The starting design is a 67-residue minibinder that lays its first and third helices against a CheC-like domain protein from Colwellia. It sits across an acidic target helix and a neighboring hydrophobic patch.

Starting design: SDRQQIEMFRQLAARVQKYLAKNQGFPDSGETLARLEREFESGEVPPDDVIAQVRAVFFDLYRRIRQ

Target: MPDKLTPLEIDALTEIFNIGIGRAARSLNQMVSQTVDLTIPEIEILPNNEAKQRLDFDTSMEISAVTQRFSGDFQGQALLMFSKDNGLQLVKLLLGNKIPIEDLSELEQDSLVEIGNVILNACFGTVINFLQASISIDMPEFIQGNLDQVFTYSSEYDWSLYIKVKFSLPSVDITGYISFIMDITSLEVFQESVRKFVYGITNAAHS

The two are predicted to dock like this:
């Protein structure tokens, strides 16, 4: 895996995720009426046991996550992750926020699942459309726990493709991550899809 | 896909129904959901548009429960 992706293919994938993440940020902005800042997607090929160390979560921190598993041309796990406190604050923004909420009850968890559904599917829709990928996406679920409890995907390979974006809502001091851990089940199919995407960008630039 | 849209709709509608059953006093939300269920079944409105409207019902109901 590490030697199989060319610099061009990594650049193309970065652009595809950057587009999808931009759409997700707009959706989040509309839902919470706050400016959402995003980092450029970081894309790495890592051993599965190193990916968790790339996140800015203290190992003692309880993480709230909305996750979806997926399979097909890609397989793995997508996550929207935040601290418990940031999850509480995000839910409060949705309410127009004057109501005290001290814990993530079932209603709060269900609302976070819907936020995650909108955000993660904006990313998936972009990846599927631009790469013409064939993937099946599981329904989203809420999970709370430490990193080992939220990152549950076990790769069949020693190495996986990691995509990480940090988001922040700076006016209300909320931060979190959108992450994908994924394997490419057919490198040949993936490379053909990337070539088609790059060809499509080149043609649009000349028209 | 059609199958994924059907599953998304059913899960979201079930979520709204769960909170309508737990919380009396929101008959308007119930009536809106019933209309959206008919629209989804008829196919006259694009499925993604109906799903977005059910999501709006859910967040409106949530805000009102928590007020």
């Amino acid at each position: 895996m590490p030697d199989k992706l060319t610099p061009l293919e990594i650049d193309a994938l970065t652009e595809i995720f950057n587009i999808g993440i931009g759409r997700a940020a707009r959706s989040l902005n509309q839902m919470v009426s706050q400016t959402v800042d995003l980092t450029i997607p970081e894309i790495e090929i890592l051993p599965n046991n190193e990916a968790k160390q790339r996140l800015d979560f203290d190992t003692s921190m309880e993480i709230s996550a909305v996750t979806q598993r997926f399979s097909g041309d890609f397989q793995g796990q997508a996550l929207l992750m935040f601290s418990k406190d940031n999850g509480l604050q995000l839910v409060k923004l949705l309410l127009g926020n004057k109501i005290p909420i001290e814990d993530l009850s079932e209603l709060e968890q269900d609302s976070l699942v819907e936020i995650g559904n909108v955000i993660l599917n904006a990313c998936f829709g972009t990846v599927i459309n631009f790469l013409q990928a064939s993937i099946s996406i599981d329904m989203p679920e809420f999970i709370q726990g430490n990193l080992d409890q939220v990152f549950t995907y076990s790769s069949e390979y020693d190495w996986s493709l990691y995509i990480k974006v940090k988001f922040s809502l700076p006016s209300v001091d909320i931060t979190g991550y959108i992450s994908f851990i994924m394997d490419i089940t057919s490198l040949e199919v993936f490379q053909e899809s990337v070539r088609k995407f790059v060809y499509g960008i080149t043609n649009a630039a000349h028209s | 896909s059609d199958r994924q849209q059907i599953e998304m709709f059913r899960q979201l509608a079930a979520r709204v129904q769960k909170y309508l059953a737990k919380n009396q006093g929101f008959p308007d939300s119930g009536e809106t959901l019933a209309r959206l269920e008919r629209e989804f079944e008829s196919g006259e409105v694009p499925p993604d548009d109906v799903i977005a409207q059910v999501r709006a019902v859910f967040f409106d109901l949530y805000r009102r429960i928590r007020q």

All structures and outcomes here are computed predictions, and none has been measured in an experiment. Each variant makes one edit to the binder and is compared with the template, the best design so far.

## Variant 1: Arg63Met

Q: Binder Arg63, on helix 3, rests against target Leu95. What does methionine do here?

A: Predicted affinity is lower, and the variant has no reliable pose. A greasy chain alone apparently cannot replace arginine.

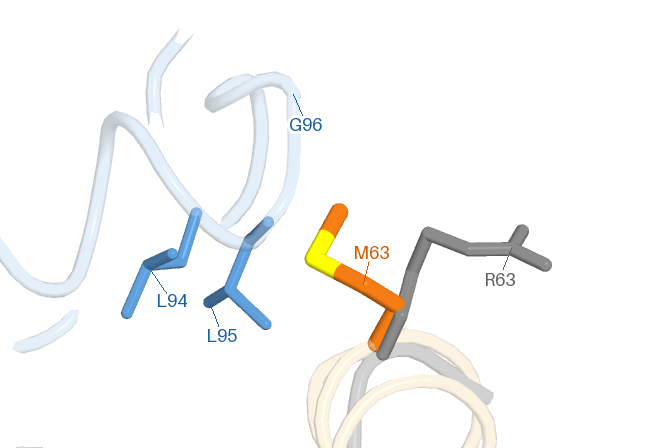
Arg63Met overlaid on the template's pose near target Leu94 and Leu95, with the old side chain gray, the new one orange and target residues blue. Each close-up shows one of several predicted models, with close polar atoms joined by dashes; the text counts only contacts that most of the models share.

## Variant 2: Ile65Asp

Q: Binder Ile65, also on helix 3, touches target Leu107. How does aspartate fare?

A: It is expected to hurt. The binder's placement becomes uncertain, plausibly because a charge makes a poor partner for leucine.

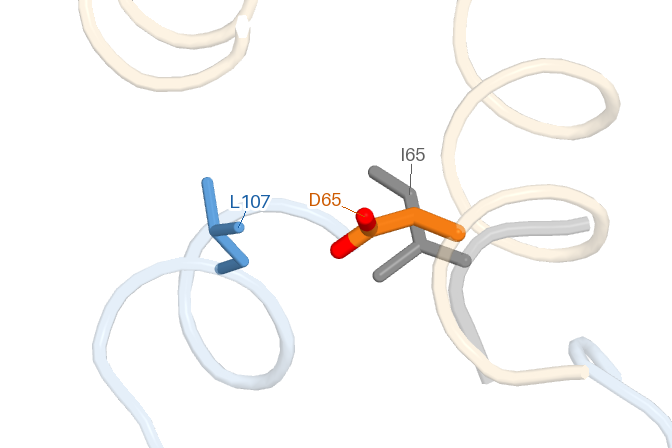
Ile65Asp beside target Leu107.

## Variant 3: Tyr19His

Q: On helix 1, binder Tyr19 lies against target Leu107 and Asp110, hydrogen-bonding to Asp110 and the Glu106 backbone. What happens with histidine?

A: The edit is predicted to destabilize the complex. No dependable pose emerges, but the shorter ring may not reach tyrosine's partners.

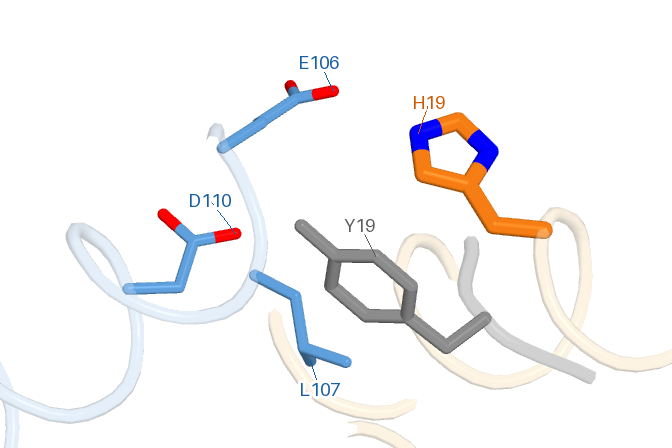
Tyr19His overlaid near target Glu106, Leu107 and Asp110.

## Variant 4: Gln4Phe

Q: Binder Gln4, early in helix 1, only grazes target Ile137. What does phenylalanine bring?

A: Predicted affinity is about the same, so the template stays. The ring meets target Asn121, Phe124, Gly125, Ile128 and Ile137, and binder Gln11 reaches target Pro140. The contacts do not explain why this added packing yields no gain.

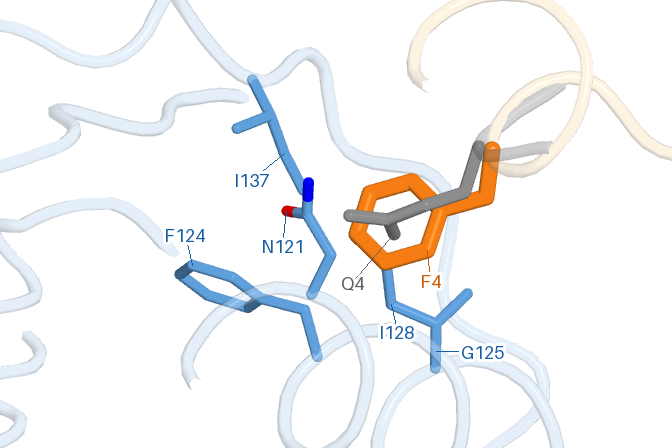
Gln4Phe among target Asn121, Phe124, Ile128 and Ile137, with the old binder laid onto the new pose.

## Variant 5: Gln67His

Q: Binder Gln67, in the terminal loop, brushes target Ile99. How does histidine compare?

A: It is expected to be roughly neutral and is not kept. Histidine skims target Lys98 and Ile99, while binder Arg55 adds packing against target Glu114. This tip probably contributes little.

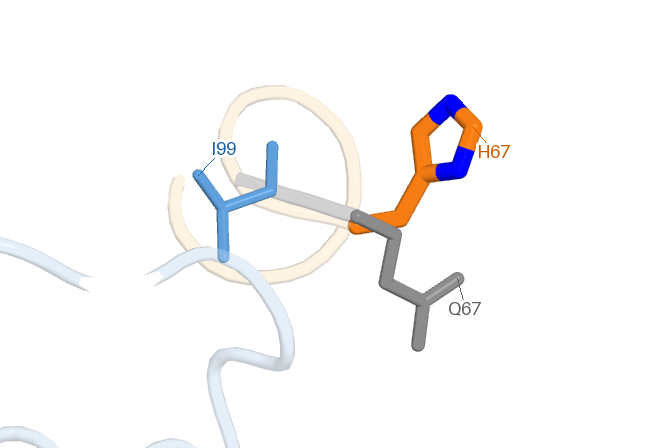
Gln67His beside target Ile99.

## Variant 6: Ile65Thr

Q: What if binder Ile65, against target Leu107, becomes the similarly branched threonine?

A: This variant is expected to be a weaker binder, and its pose is unresolved. Aspartate and threonine together suggest that the position needs hydrophobic bulk.

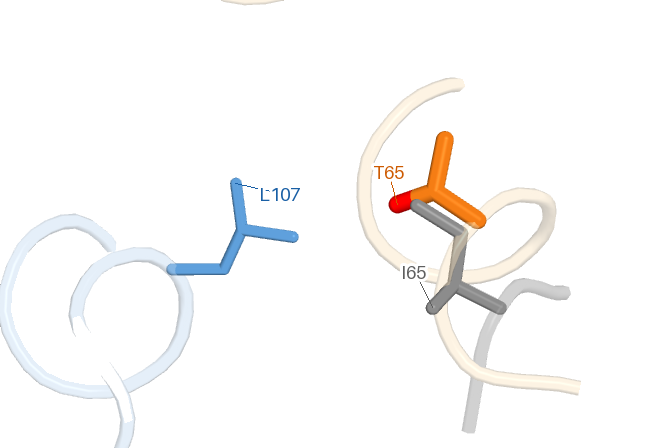
Ile65Thr beside target Leu107.

## Variant 7: Lys18Glu

Q: Binder Lys18, on helix 1, leans on target Glu106 and forms salt bridges with it and Asp110. What follows from glutamate?

A: Predicted affinity is lower. The new contacts are uncertain, but glutamate would likely turn attraction into repulsion.

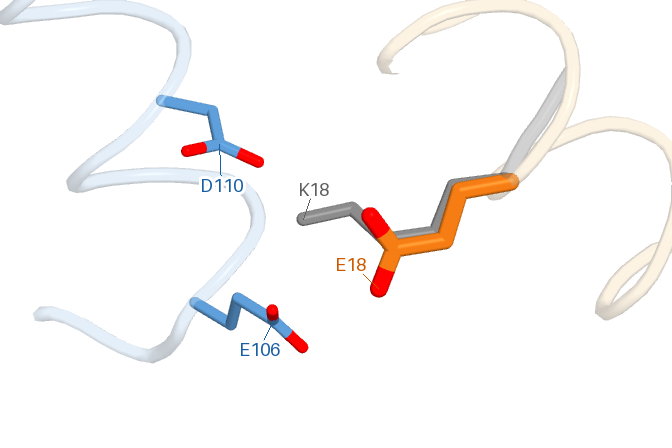
Lys18Glu overlaid near target Glu106 and Asp110.

## Variant 8: Tyr19Lys

Q: Binder Tyr19 contacts target Glu106, Leu107 and Asp110. How does lysine fare among them?

A: It is expected to hurt, and no clear pose results. As histidine also fell short, tyrosine's combination of ring and hydroxyl seems to matter, and positive charge does not replace it.

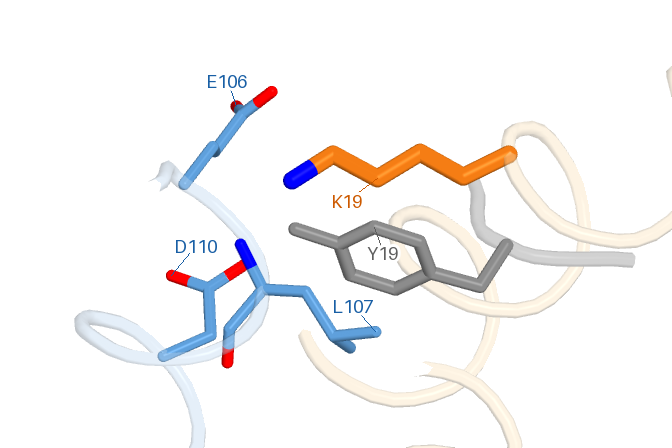
Tyr19Lys overlaid near target Glu106, Leu107 and Asp110.

## Variant 9: Arg15Tyr

Q: Binder Arg15, on helix 1, lies against target Asp110 and forms salt bridges with it and Glu114. What follows from tyrosine?

A: Predicted affinity is much higher, and this becomes the template. Tyr15 gives up the salt bridges and packs against target Asp110 and Val113. The ring may cover this partly nonpolar spot better, while exposed salt bridges often add little because water competes for the charges.

Shifts elsewhere may contribute. Binder Gln4 gains a hydrogen bond to target Asn121, and binder Gln11 and Arg55 gain packing with target Pro140 and Glu114, respectively. Binder Phe58 loses its packing with target Glu114, as does binder Arg66 with target Ile99.

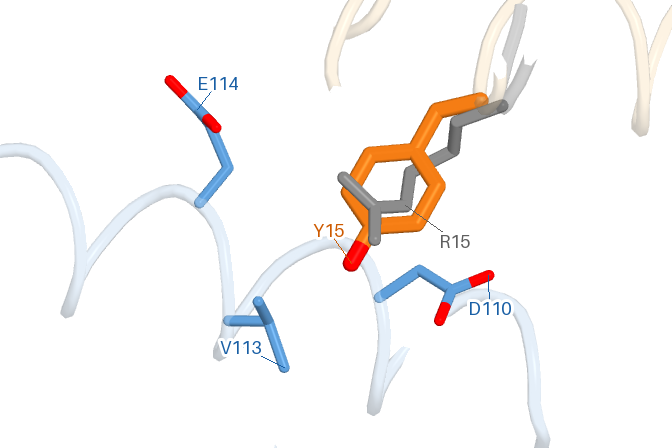
Arg15Tyr beside target Asp110, Val113 and Glu114.

## Variant 10: Lys18Asp

Q: In the new template, binder Lys18 still pairs with target Glu106 and Asp110. What does aspartate do?

A: It is predicted to destabilize the complex greatly, leaving no trustworthy pose. Both acids tried here lose ground, consistent with charge repulsion.

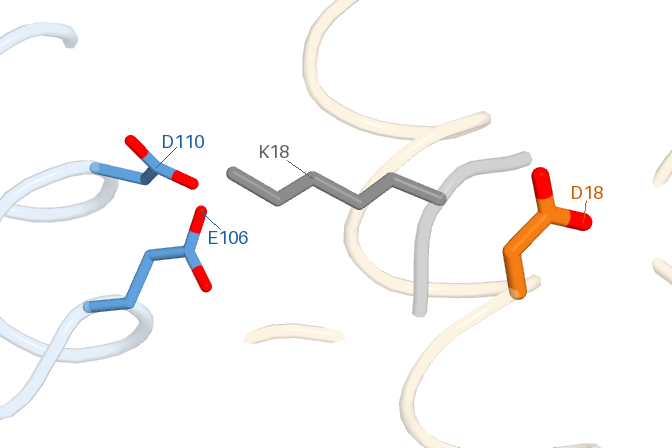
Lys18Asp overlaid near target Glu106 and Asp110.

## Variant 11: Arg63Glu

Q: Binder Arg63 now hydrogen-bonds to the backbone of target Leu94 as well as touching Leu95. How does glutamate compare?

A: A far weaker binder is expected, with no settled placement. One likely reason is that glutamate cannot donate a hydrogen bond to a backbone carbonyl.

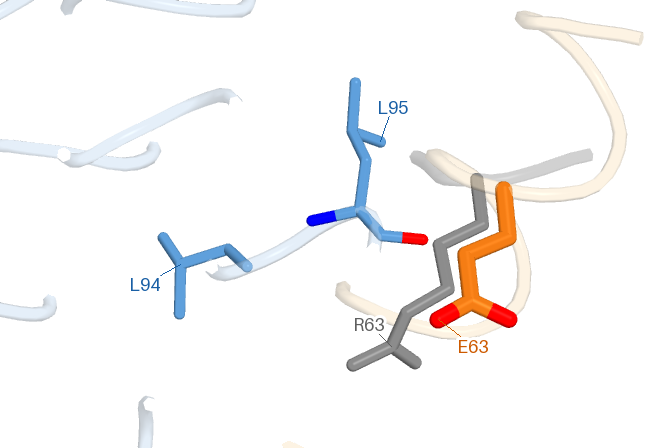
Arg63Glu overlaid near target Leu94 and Leu95.

## Variant 12: Arg63Met

Q: With binder Tyr15 in place and Arg63 engaging target Leu94 and Leu95, what does methionine at 63 do?

A: Predicted affinity is much lower, and the pose is again uncertain. Methionine also lacks a side-chain donor, so every edit here points toward a role for arginine's charged, hydrogen-bonding tip.

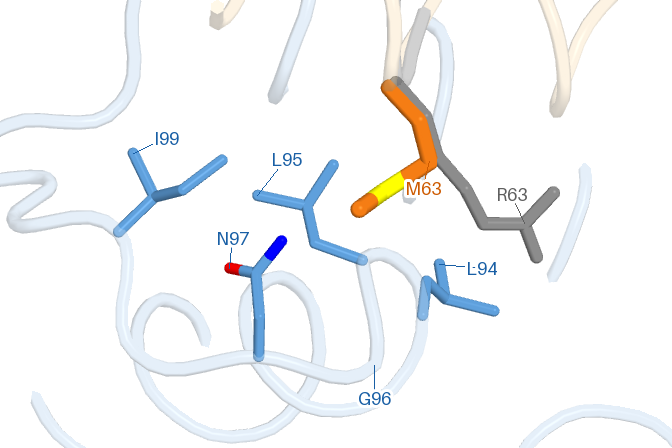
Arg63Met overlaid near target Leu94, Leu95, Asn97 and Ile99.

## Variant 13: Met8Gln

Q: Binder Met8, on helix 1, sits against target Asn117. What happens with glutamine?

A: The edit is predicted to stabilize the complex greatly, and joins Arg15Tyr in the template. Gln8 makes only glancing contact with target Asn117, Asn121 and Met139, which does not explain the gain. An amide may simply suit the polar asparagines better.

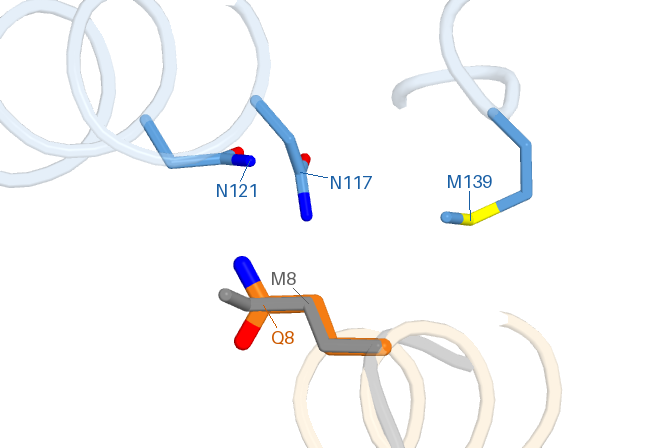
Met8Gln beside target Asn117, Asn121 and Met139.

## Variant 14: Arg55Lys

Q: Binder Arg55, on helix 3, contacts target Val118 and Glu114, forming a salt bridge with the latter. How does lysine fare?

A: It is expected to hurt badly. Lys55 keeps target Val118 but loses Glu114. Binder Tyr15 picks up packing with that glutamate, while binder Tyr62 loses target Leu94. Since the charge is unchanged, arginine's reach and broad tip probably make the bridge possible.

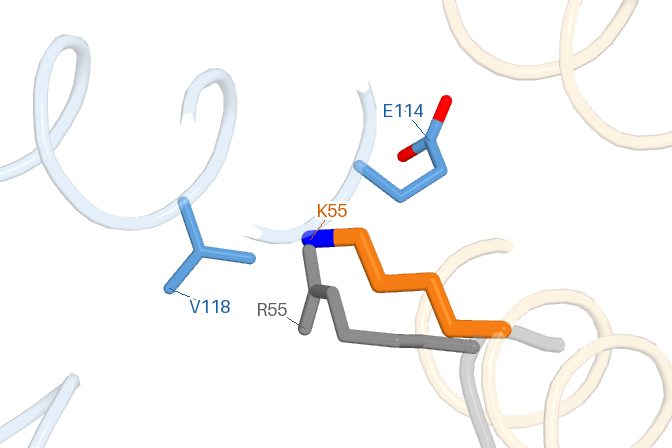
Arg55Lys beside target Glu114 and Val118.

## Variant 15: Gln11Phe

Q: Binder Gln11, on helix 1, rests on target loop residues Met139 and Pro140. What does phenylalanine bring?

A: Predicted affinity is far lower, and the binder cannot be placed reliably. The rigid ring may be too bulky here despite its nonpolar neighbors.

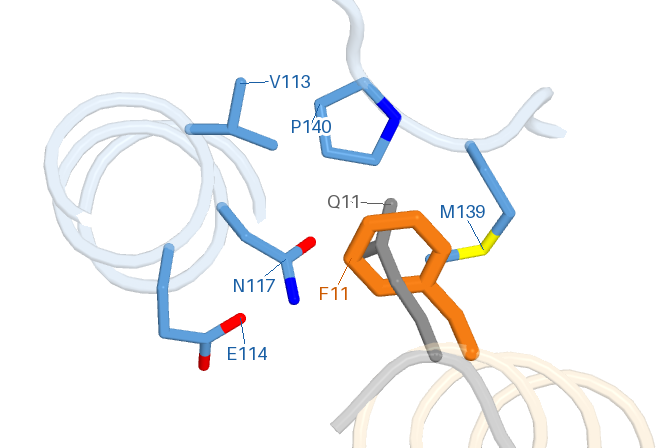
Gln11Phe overlaid near target Val113, Asn117, Met139 and Pro140.

## What the target wants

The best design carries Met8Gln/Arg15Tyr. It has a confidently modelled interface and is expected to be a much stronger binder than the start.

Final design: SDRQQIEQFRQLAAYVQKYLAKNQGFPDSGETLARLEREFESGEVPPDDVIAQVRAVFFDLYRRIRQ

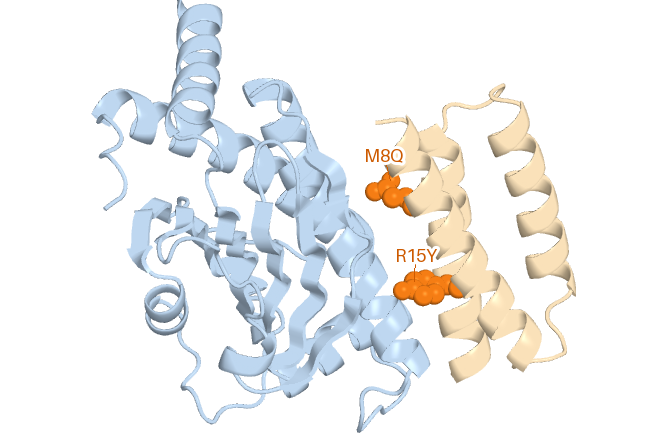
The final complex, with the target pale blue, the binder pale orange and the Met8Gln/Arg15Tyr side chains as orange spheres.

On binder helix 1, the predictions favor glutamine at 8 and 11, tyrosine at 15 over target Val113, and lysine at 18 and tyrosine at 19 facing target Glu106 and Asp110. On helix 3, they favor arginine at 55 for target Glu114, arginine at 63 for the target's Leu94 backbone, and hydrophobic isoleucine at 65 against target Leu107.

Binder Phe58, Phe59 and Tyr62 form the modelled aromatic core around target Leu94, Leu107 and Ser111, and binder Lys22 and Arg66 add salt bridges, though none of these is varied.

The predictions argue against acids at binder position 18, small polar residues at 65, phenylalanine at 11, and the replacements tried for Tyr19, Arg55 and Arg63, even lysine for arginine at 55.